The target is a DUF177 domain-containing protein from Flavobacteriales: MSNRFQITDYDIVFSGLKEGEHNYIFNIRDTFLKNFSFNELKNVDIKVNSTFTKKNSLMKLNLKGKGSYKLTCDISNEEFSYKVNSELNYVIKFGENYNDDNDQYVIIPRNSYKFNVAKSIYEMIVLSIPQKRLHPGVIDGSLNSKTMKILNQLSPGSKKTLTDPRWNKLKDYL

The starting binder is a 114-residue nanobody: QVQLVETGGGLVQPGGSLRLSCTASGFPFGISLSTWYRQAPGKQRELVAVIDQSGTIPNYTDSVRGRFTISRDNTKNMVYLQMNSLKPEDTAVYYCNVQGTSSWGQGTQVTVSS

In silico complex, binder last:
Amino acid sequence: MSNRFQITDYDIVFSGLKEGEHNYIFNIRDTFLKNFSFNELKNVDIKVNSTFTKKNSLMKLNLKGKGSYKLTCDISNEEFSYKVNSELNYVIKFGENYNDDNDQYVIIPRNSYKFNVAKSIYEMIVLSIPQKRLHPGVIDGSLNSKTMKILNQLSPGSKKTLTDPRWNKLKDYL
Amino acid sequence: QVQLVETGGGLVQPGGSLRLSCTASGFPFGISLSTWYRQAPGKQRELVAVIDQSGTIPNYTDSVRGRFTISRDNTKNMVYLQMNSLKPEDTAVYYCNVQGTSSWGQGTQVTVSS
Repeated sequence: MSNRFQITDYDIVFSGLKEGEHNYIFNIRDTFLKNFSFNELKNVDIKVNSTFTKKNSLMKLNLKGKGSYKLTCDISNEEFSYKVNSELNYVIKFGENYNDDNDQYVIIPRNSYKFNVAKSIYEMIVLSIPQKRLHPGVIDGSLNSKTMKILNQLSPGSKKTLTDPRWNKLKDYL
Repeated sequence: QVQLVETGGGLVQPGGSLRLSCTASGFPFGISLSTWYRQAPGKQRELVAVIDQSGTIPNYTDSVRGRFTISRDNTKNMVYLQMNSLKPEDTAVYYCNVQGTSSWGQGTQVTVSS
């Protein structure tokens, strides 16, 4: 079974489709992101359900990404699985290059026969990555790690330890 | 056809700042994600920053996080990249892009050298 990334696997060929809804599934793994030279995530497992709706003069595209990838906690340094639920919607019209009155439309040339979604999926995944990466066990206090034990010893009642960078980092999150 | 125009590049010393601007003819930025990519000599074009349609949710690659800020002004149809604390490793041609197009502009050269 080949795991090679091929950009054409992400083409939606709409010429020849009947009007109505058409569904596509894209399974996103680490190899997909490596093709974009993006190595910041581990164990990527995202299913993208795409609904492409063809109408006479326009097309609609919905991309729904659900799954997970592994992140490292900014405070405890523990790895954790982060659940992702992302969505993009837009409308595609045939037309000329300029249309300043249609805020919700992507314009493609009249002779187009396909729409490739790979870059859109990639950018949606990058946007989904949380800026503050916090293990759920840090939030609810269930994580029993060396780092959390140290942070608990630095509780607000200790003047000697209030300048510890790890304590300041946790305070920024809270 | 979408035409993307990047401006604001230049030669700066390490630790300096630049602000890049992007305009697009024939495409309103407010309908899609907007991005900045860069390409250093001999390297593949790589994503630097992404921002949602409203300009409220940005994200960045780890190599630039905390130093670069992407923003957009949909009323002016502009996308920006504020680059602070520049390093020699940031030397590249910078490109803006929008969802739904495979077209690229000429880009704007950023060179960070002492």

Both chains are numbered sequentially, without an antibody numbering scheme. All structures and outcomes here are computed predictions, and none is an experimental measurement.

The site centres on a target helix bearing K119, Y122, E123, V126 and L127. Binder L33, T35, Y37, L47 and V50 rest against it, while binder N59 and N97 hydrogen-bond near opposite ends. CDR1 reaches the target's D103–V106 stretch, CDR3 meets target Y90, and the framework contacts the region from target N35 to E40. Each mutant is made from the best design so far, called the parent, and compared with it.

What happens with T35Y/G100A?

Result: The mutant scores far below the parent. Binder T35 in CDR1 lies against target E123, and binder G100 in CDR3 grazes target V106 and F115. With both enlarged, the nanobody has no reliable placement. Crowding is plausible, but neither mutation can be singled out.

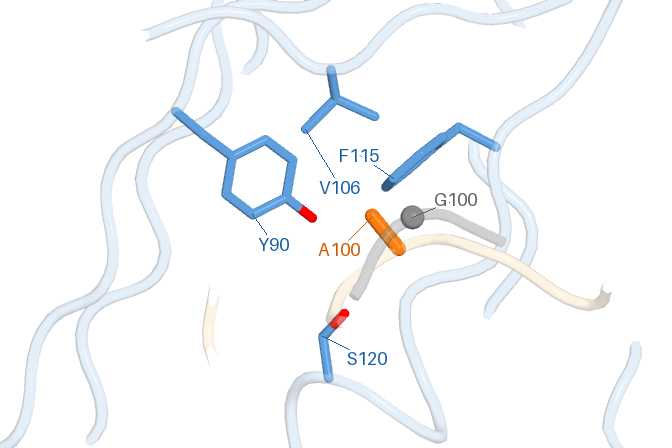
G100A is overlaid on the parent's pose near target Y90, V106, F115 and S120, with the old side chain gray, the new one orange and target residues blue. Throughout, dashed lines are the polar contacts of just the one model drawn; the description keeps to bonds found in a majority of the models.

How does N59R in CDR2 fare?

Result: It is predicted to be strongly deleterious. Binder N59 hydrogen-bonds to the backbone of target V126 and I129 and touches L127. The arginine mutant cannot be placed with confidence, perhaps because its long side chain overshoots backbone groups that a short amide reaches neatly.

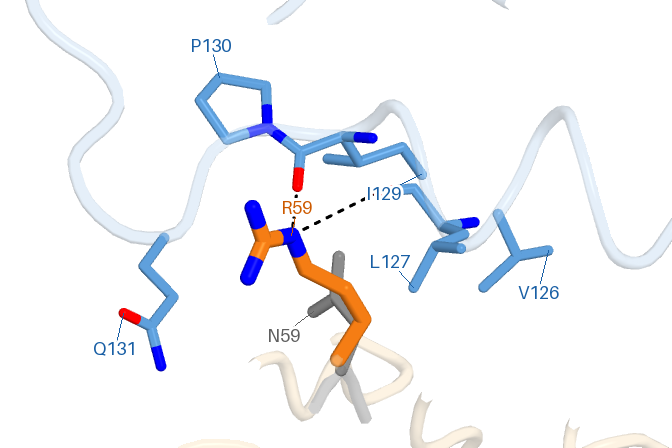
N59R is shown beside target V126, L127, I129 and Q131.

What does P28R do in CDR1?

Result: This mutant falls far below the parent. Binder P28 has no consistent target contact, yet the modelled complex becomes uncertain with arginine. The contacts do not explain this.

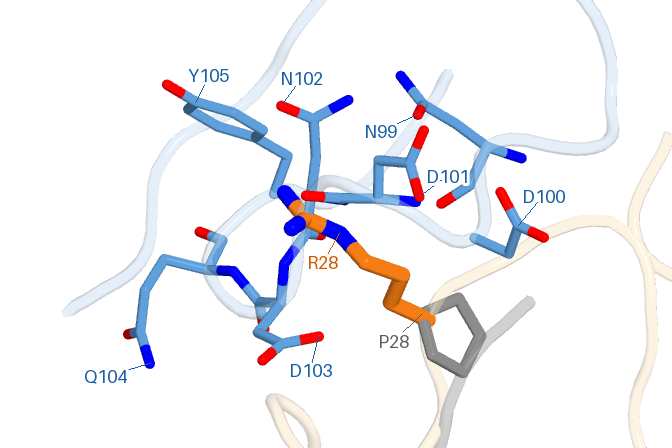
P28R is overlaid on the parent's pose beside target N99 through Y105.

What about I31S in the same loop?

Result: I31S is predicted to be beneficial and becomes the parent. Isoleucine lies along target D103 through V106. Serine keeps contact with Q104 and Y105 and adds a hydrogen bond to the Y105 backbone, suggesting that a small hydroxyl suits this largely polar loop. Binder F27 also gains contact with target I107, and binder L47 with target V126.

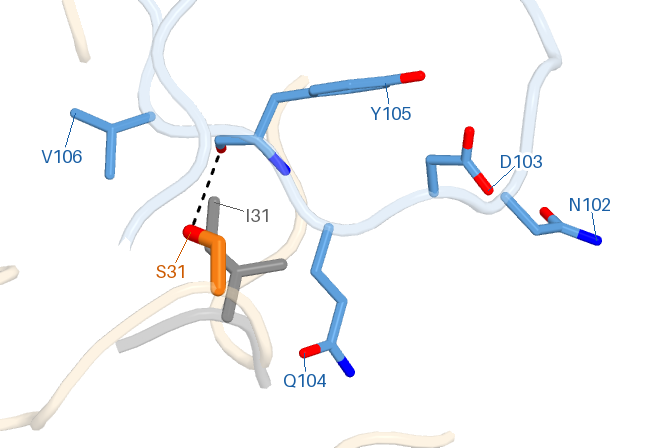
I31S is shown with target D103, Q104, Y105 and V106.

How does N59L compare?

Result: It scores far below the parent, with no dependable binding geometry. Leucine is close to asparagine in size, but its side chain cannot hydrogen-bond to the backbone of target V126 and I129. Polarity therefore appears to matter here as well as fit.

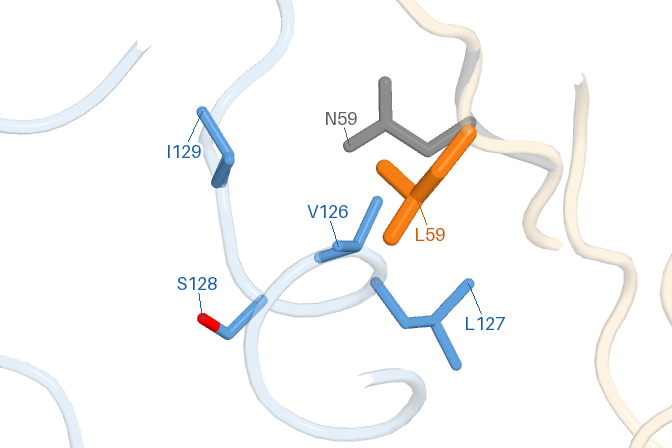
N59L is overlaid on the parent's pose near target V126 through I129.

What is the effect of V50H/G100R?

Result: The pair is predicted to be strongly deleterious. In the parent, binder V50 makes a hydrophobic contact with target L127, and binder G100 skims target V106, I108, F115 and S120. The mutant's placement is uncertain. Larger polar groups may suit these mostly nonpolar surroundings poorly, though either mutation could be responsible.

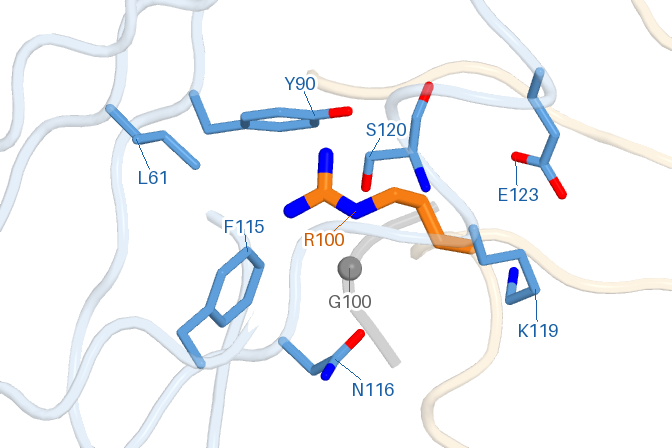
G100R is overlaid on the parent's pose near target Y90, F115, K119 and E123.

What follows from G30A?

Result: The mutant scores below the parent. The backbone of binder G30 hydrogen-bonds to target Q104, whereas alanine holds no lasting contact. Binder S31 also loses its bond and packing with target Y105, and binder L33 leaves target E123. The loop may need glycine's backbone freedom.

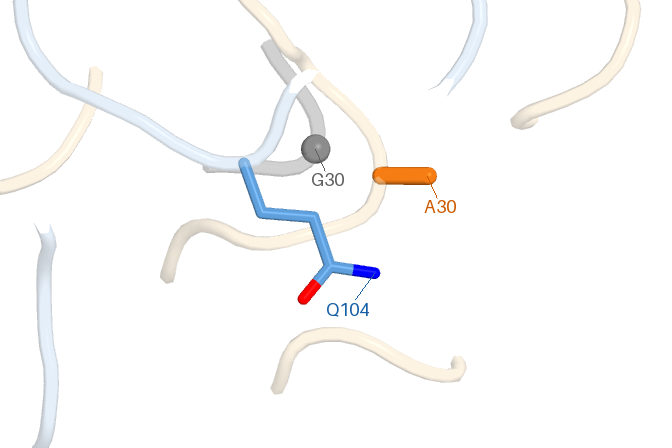
G30A is shown next to target Q104.

How does Q99N in CDR3 turn out?

Result: It scores above the parent and is carried forward with I31S. Binder Q99 contacts target Y90 and S120, hydrogen-bonding to both the side chain and backbone of S120. Asparagine preserves these contacts and adds hydrogen bonds to target Y90 and E123. Being one methylene shorter seems to position the amide better among these polar groups.

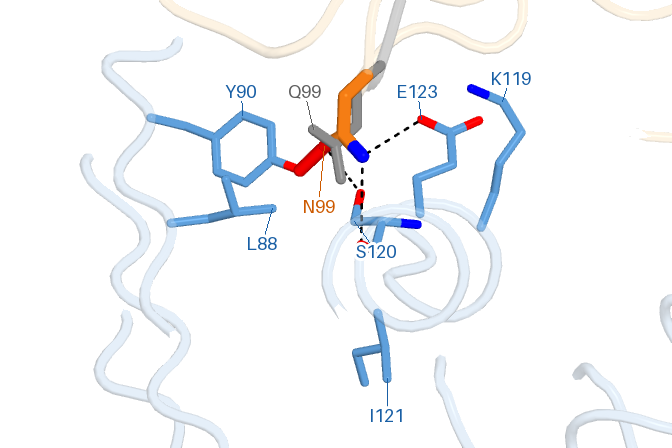
Q99N is shown among target Y90, K119, S120 and E123.

What happens with F29E?

Result: A large deleterious effect is predicted, and the complex is no longer confidently modelled. Binder F29 has no persistent target contact, so the cause is unclear. Glutamate might disturb CDR1's shape or be repelled by the target's nearby aspartates.

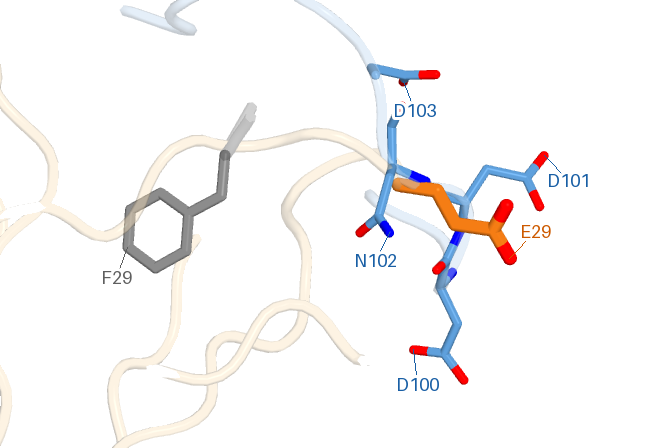
F29E is overlaid on the parent's pose near target D100, D101, N102 and D103.

What does S32A/P58T do?

Result: It is predicted to be deleterious. Binder position 32 loses a faint contact with target Y90, while T58 retains proline's backbone hydrogen bond to target Q131. Binder V98 gains a backbone bond to target K119, but binder N99 loses its bond to target Y90, and binder T61 and W104 part from target F38 and K119, respectively. These scattered losses may outweigh the gain, but cannot be assigned to one mutation.

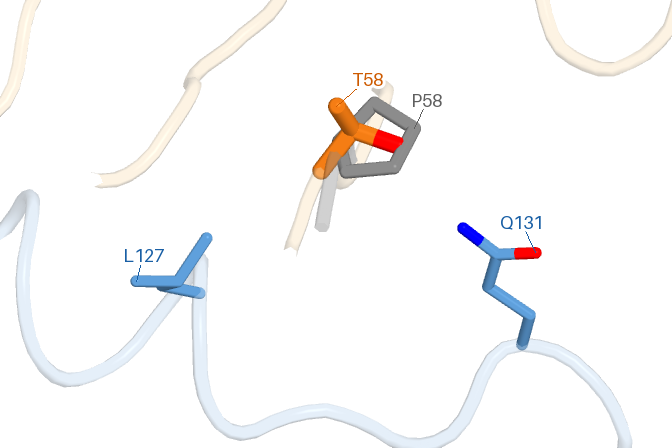
P58T is shown with target L127 and Q131.

How does G30Y fare?

Result: G30Y scores below the parent. Glycine only brushes target Q104 in this parent, and tyrosine does little more with Q104 and Y105. Binder T101 gains a backbone bond to target K119, but binder N99 loses its bond to target E123, and binder L33 and W104 lose contact with target L127 and K119, respectively. As with alanine, a side chain here seems to shift contacts elsewhere.

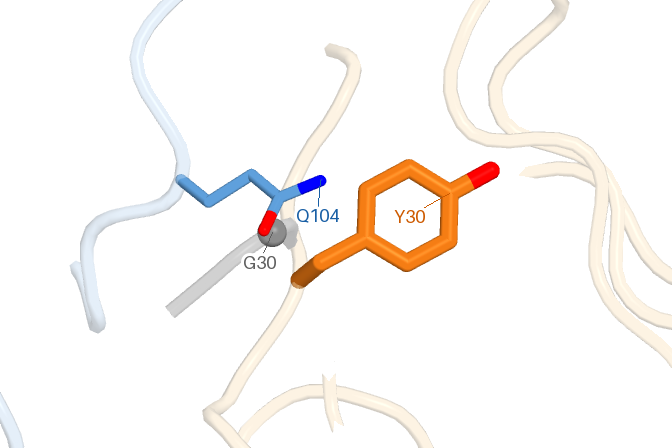
G30Y is shown near target Q104, with the parent overlaid on the mutant's pose.

What about N59G/G100N?

Result: The mutant scores far below the parent and has no trustworthy pose. It removes the amide that bonds to the backbone of target V126 and I129, and adds one where glycine lightly touches target Y90 and its neighbours. The other position 59 mutants make the lost amide a likely cause, although G100N may contribute.

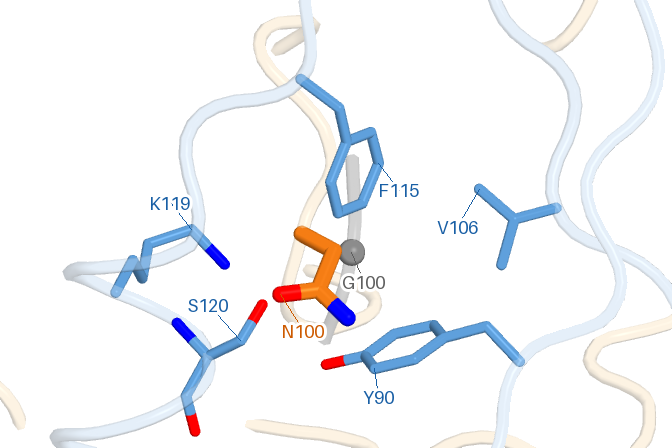
G100N is overlaid on the parent's pose near target Y90, V106, F115, K119 and S120.

How does V50Q/D52G in CDR2 compare?

Result: It is predicted to be strongly deleterious, leaving the binder's position unresolved. Binder V50 sits against target L127, which binder D52 only just reaches. A polar replacement for valine may again suit that leucine poorly, but the new glycine could also loosen the loop.

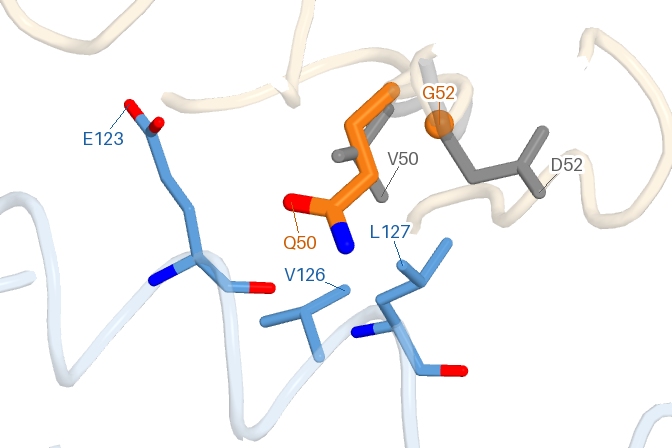
V50Q/D52G is overlaid on the parent's pose near target E123, V126 and L127.

What is the effect of S31D?

Result: It scores far below the parent. Aspartate still touches target Q104 but lacks serine's hydrogen bond to the Y105 backbone. Binder L47 and W104 also lose contact with target V126 and K119, respectively. A carboxylate cannot donate a hydrogen bond and may be repelled by target D103, which could explain the drop.

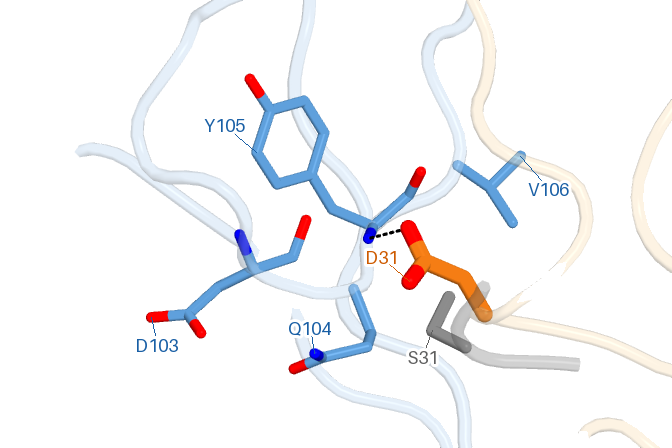
S31D is shown with target D103, Q104, Y105 and V106.

What follows from F27H/G100I?

Result: The pair is predicted to be beneficial, and this mutant becomes the parent. Binder F27 only grazes target Y98 and N99 at this stage, whereas H27 settles against target V106. Binder I100 replaces glycine's glancing contacts with packing against the ring of target Y90. The added packing may outweigh the loss of hydrogen bonds from binder N99 to target S120 and E123, though neither mutation is tested alone.

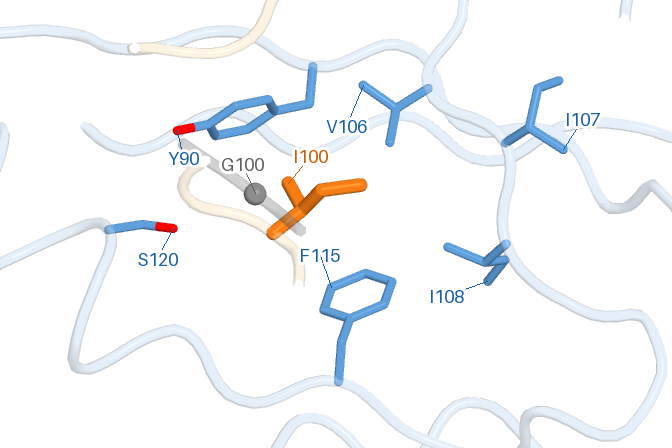
G100I is shown among target Y90, V106, I108 and F115.

How does N97D in CDR3 turn out?

Result: The prediction is strongly deleterious. Binder N97 hydrogen-bonds to target K119, and the aspartate mutant has no reliable placement. Although an acid could pair with that lysine, target E123 is also close and may repel it.

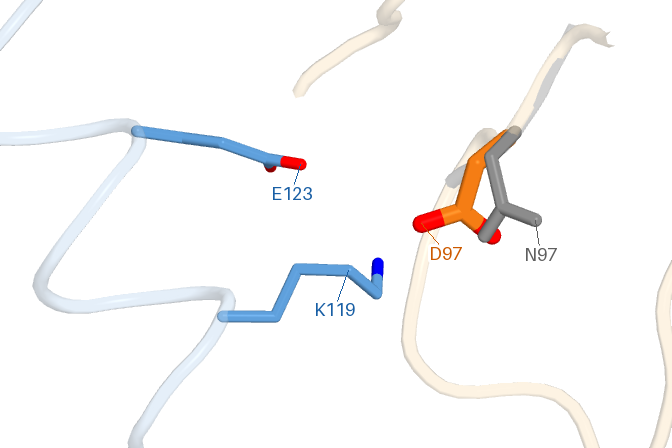
N97D is overlaid on the parent's pose near target K119 and E123.

What does P28Y do?

Result: It is predicted to be neutral, so the parent stays. Proline scarcely reaches target D103, while tyrosine lies against D103 and Q104. Binder L47 loses contact with target V126, which may offset that gain.

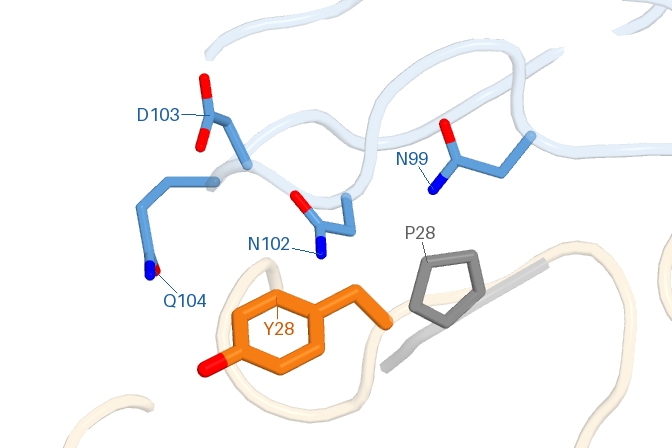
P28Y is shown with target N99, N102, D103 and Q104.

The best design overall carries F27H/I31S/Q99N/G100I, scores far above the start and has a confidently predicted interface: QVQLVETGGGLVQPGGSLRLSCTASGHPFGSSLSTWYRQAPGKQRELVAVIDQSGTIPNYTDSVRGRFTISRDNTKNMVYLQMNSLKPEDTAVYYCNVNITSSWGQGTQVTVSS

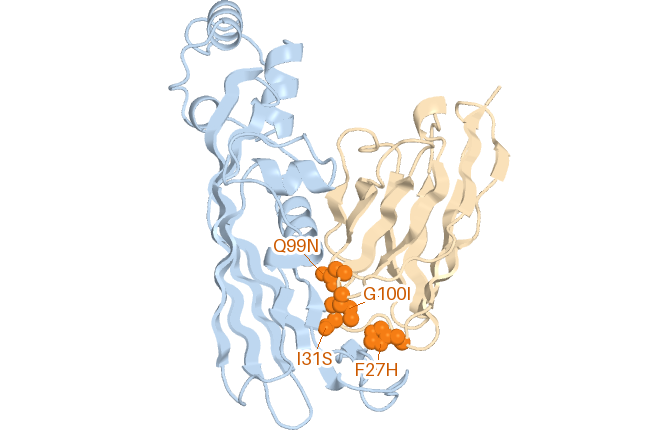
The whole final complex shows the target in pale blue, the binder in pale orange and the side chains that differ from the start as orange spheres.

What does this target want from a binder?

The predictions favor close packing along the target helix, with neutral amides near its ends. Binder L33, T35 and Y37 meet target E123, binder Y37 and L47 cover target Y122, and binder V50 offers a hydrophobic surface to target L127. Asparagine is favored at binder 59 for bonding to the target backbone, and at 97 for bonding to target K119. It is also preferred to glutamine at binder 99, although its final contact is a backbone bond to K119. At the edge, binder Q44 hydrogen-bonds to target N35 and S37, and binder D62 forms a salt bridge with target R133.

Around that core, the predictions favor binder H27 and I100 together, against target V106 and Y90. In CDR1 they favor glycine at 30 and a small hydroxyl at 31, though S31 is not among the final design's main contacts. They argue against replacing binder N59, putting arginine at 28, or adding acids at 29, 31 or 97, all near acidic target residues. Polar residues at binder 50 and tyrosine at 35 also look unfavorable, but that evidence comes only from double mutants.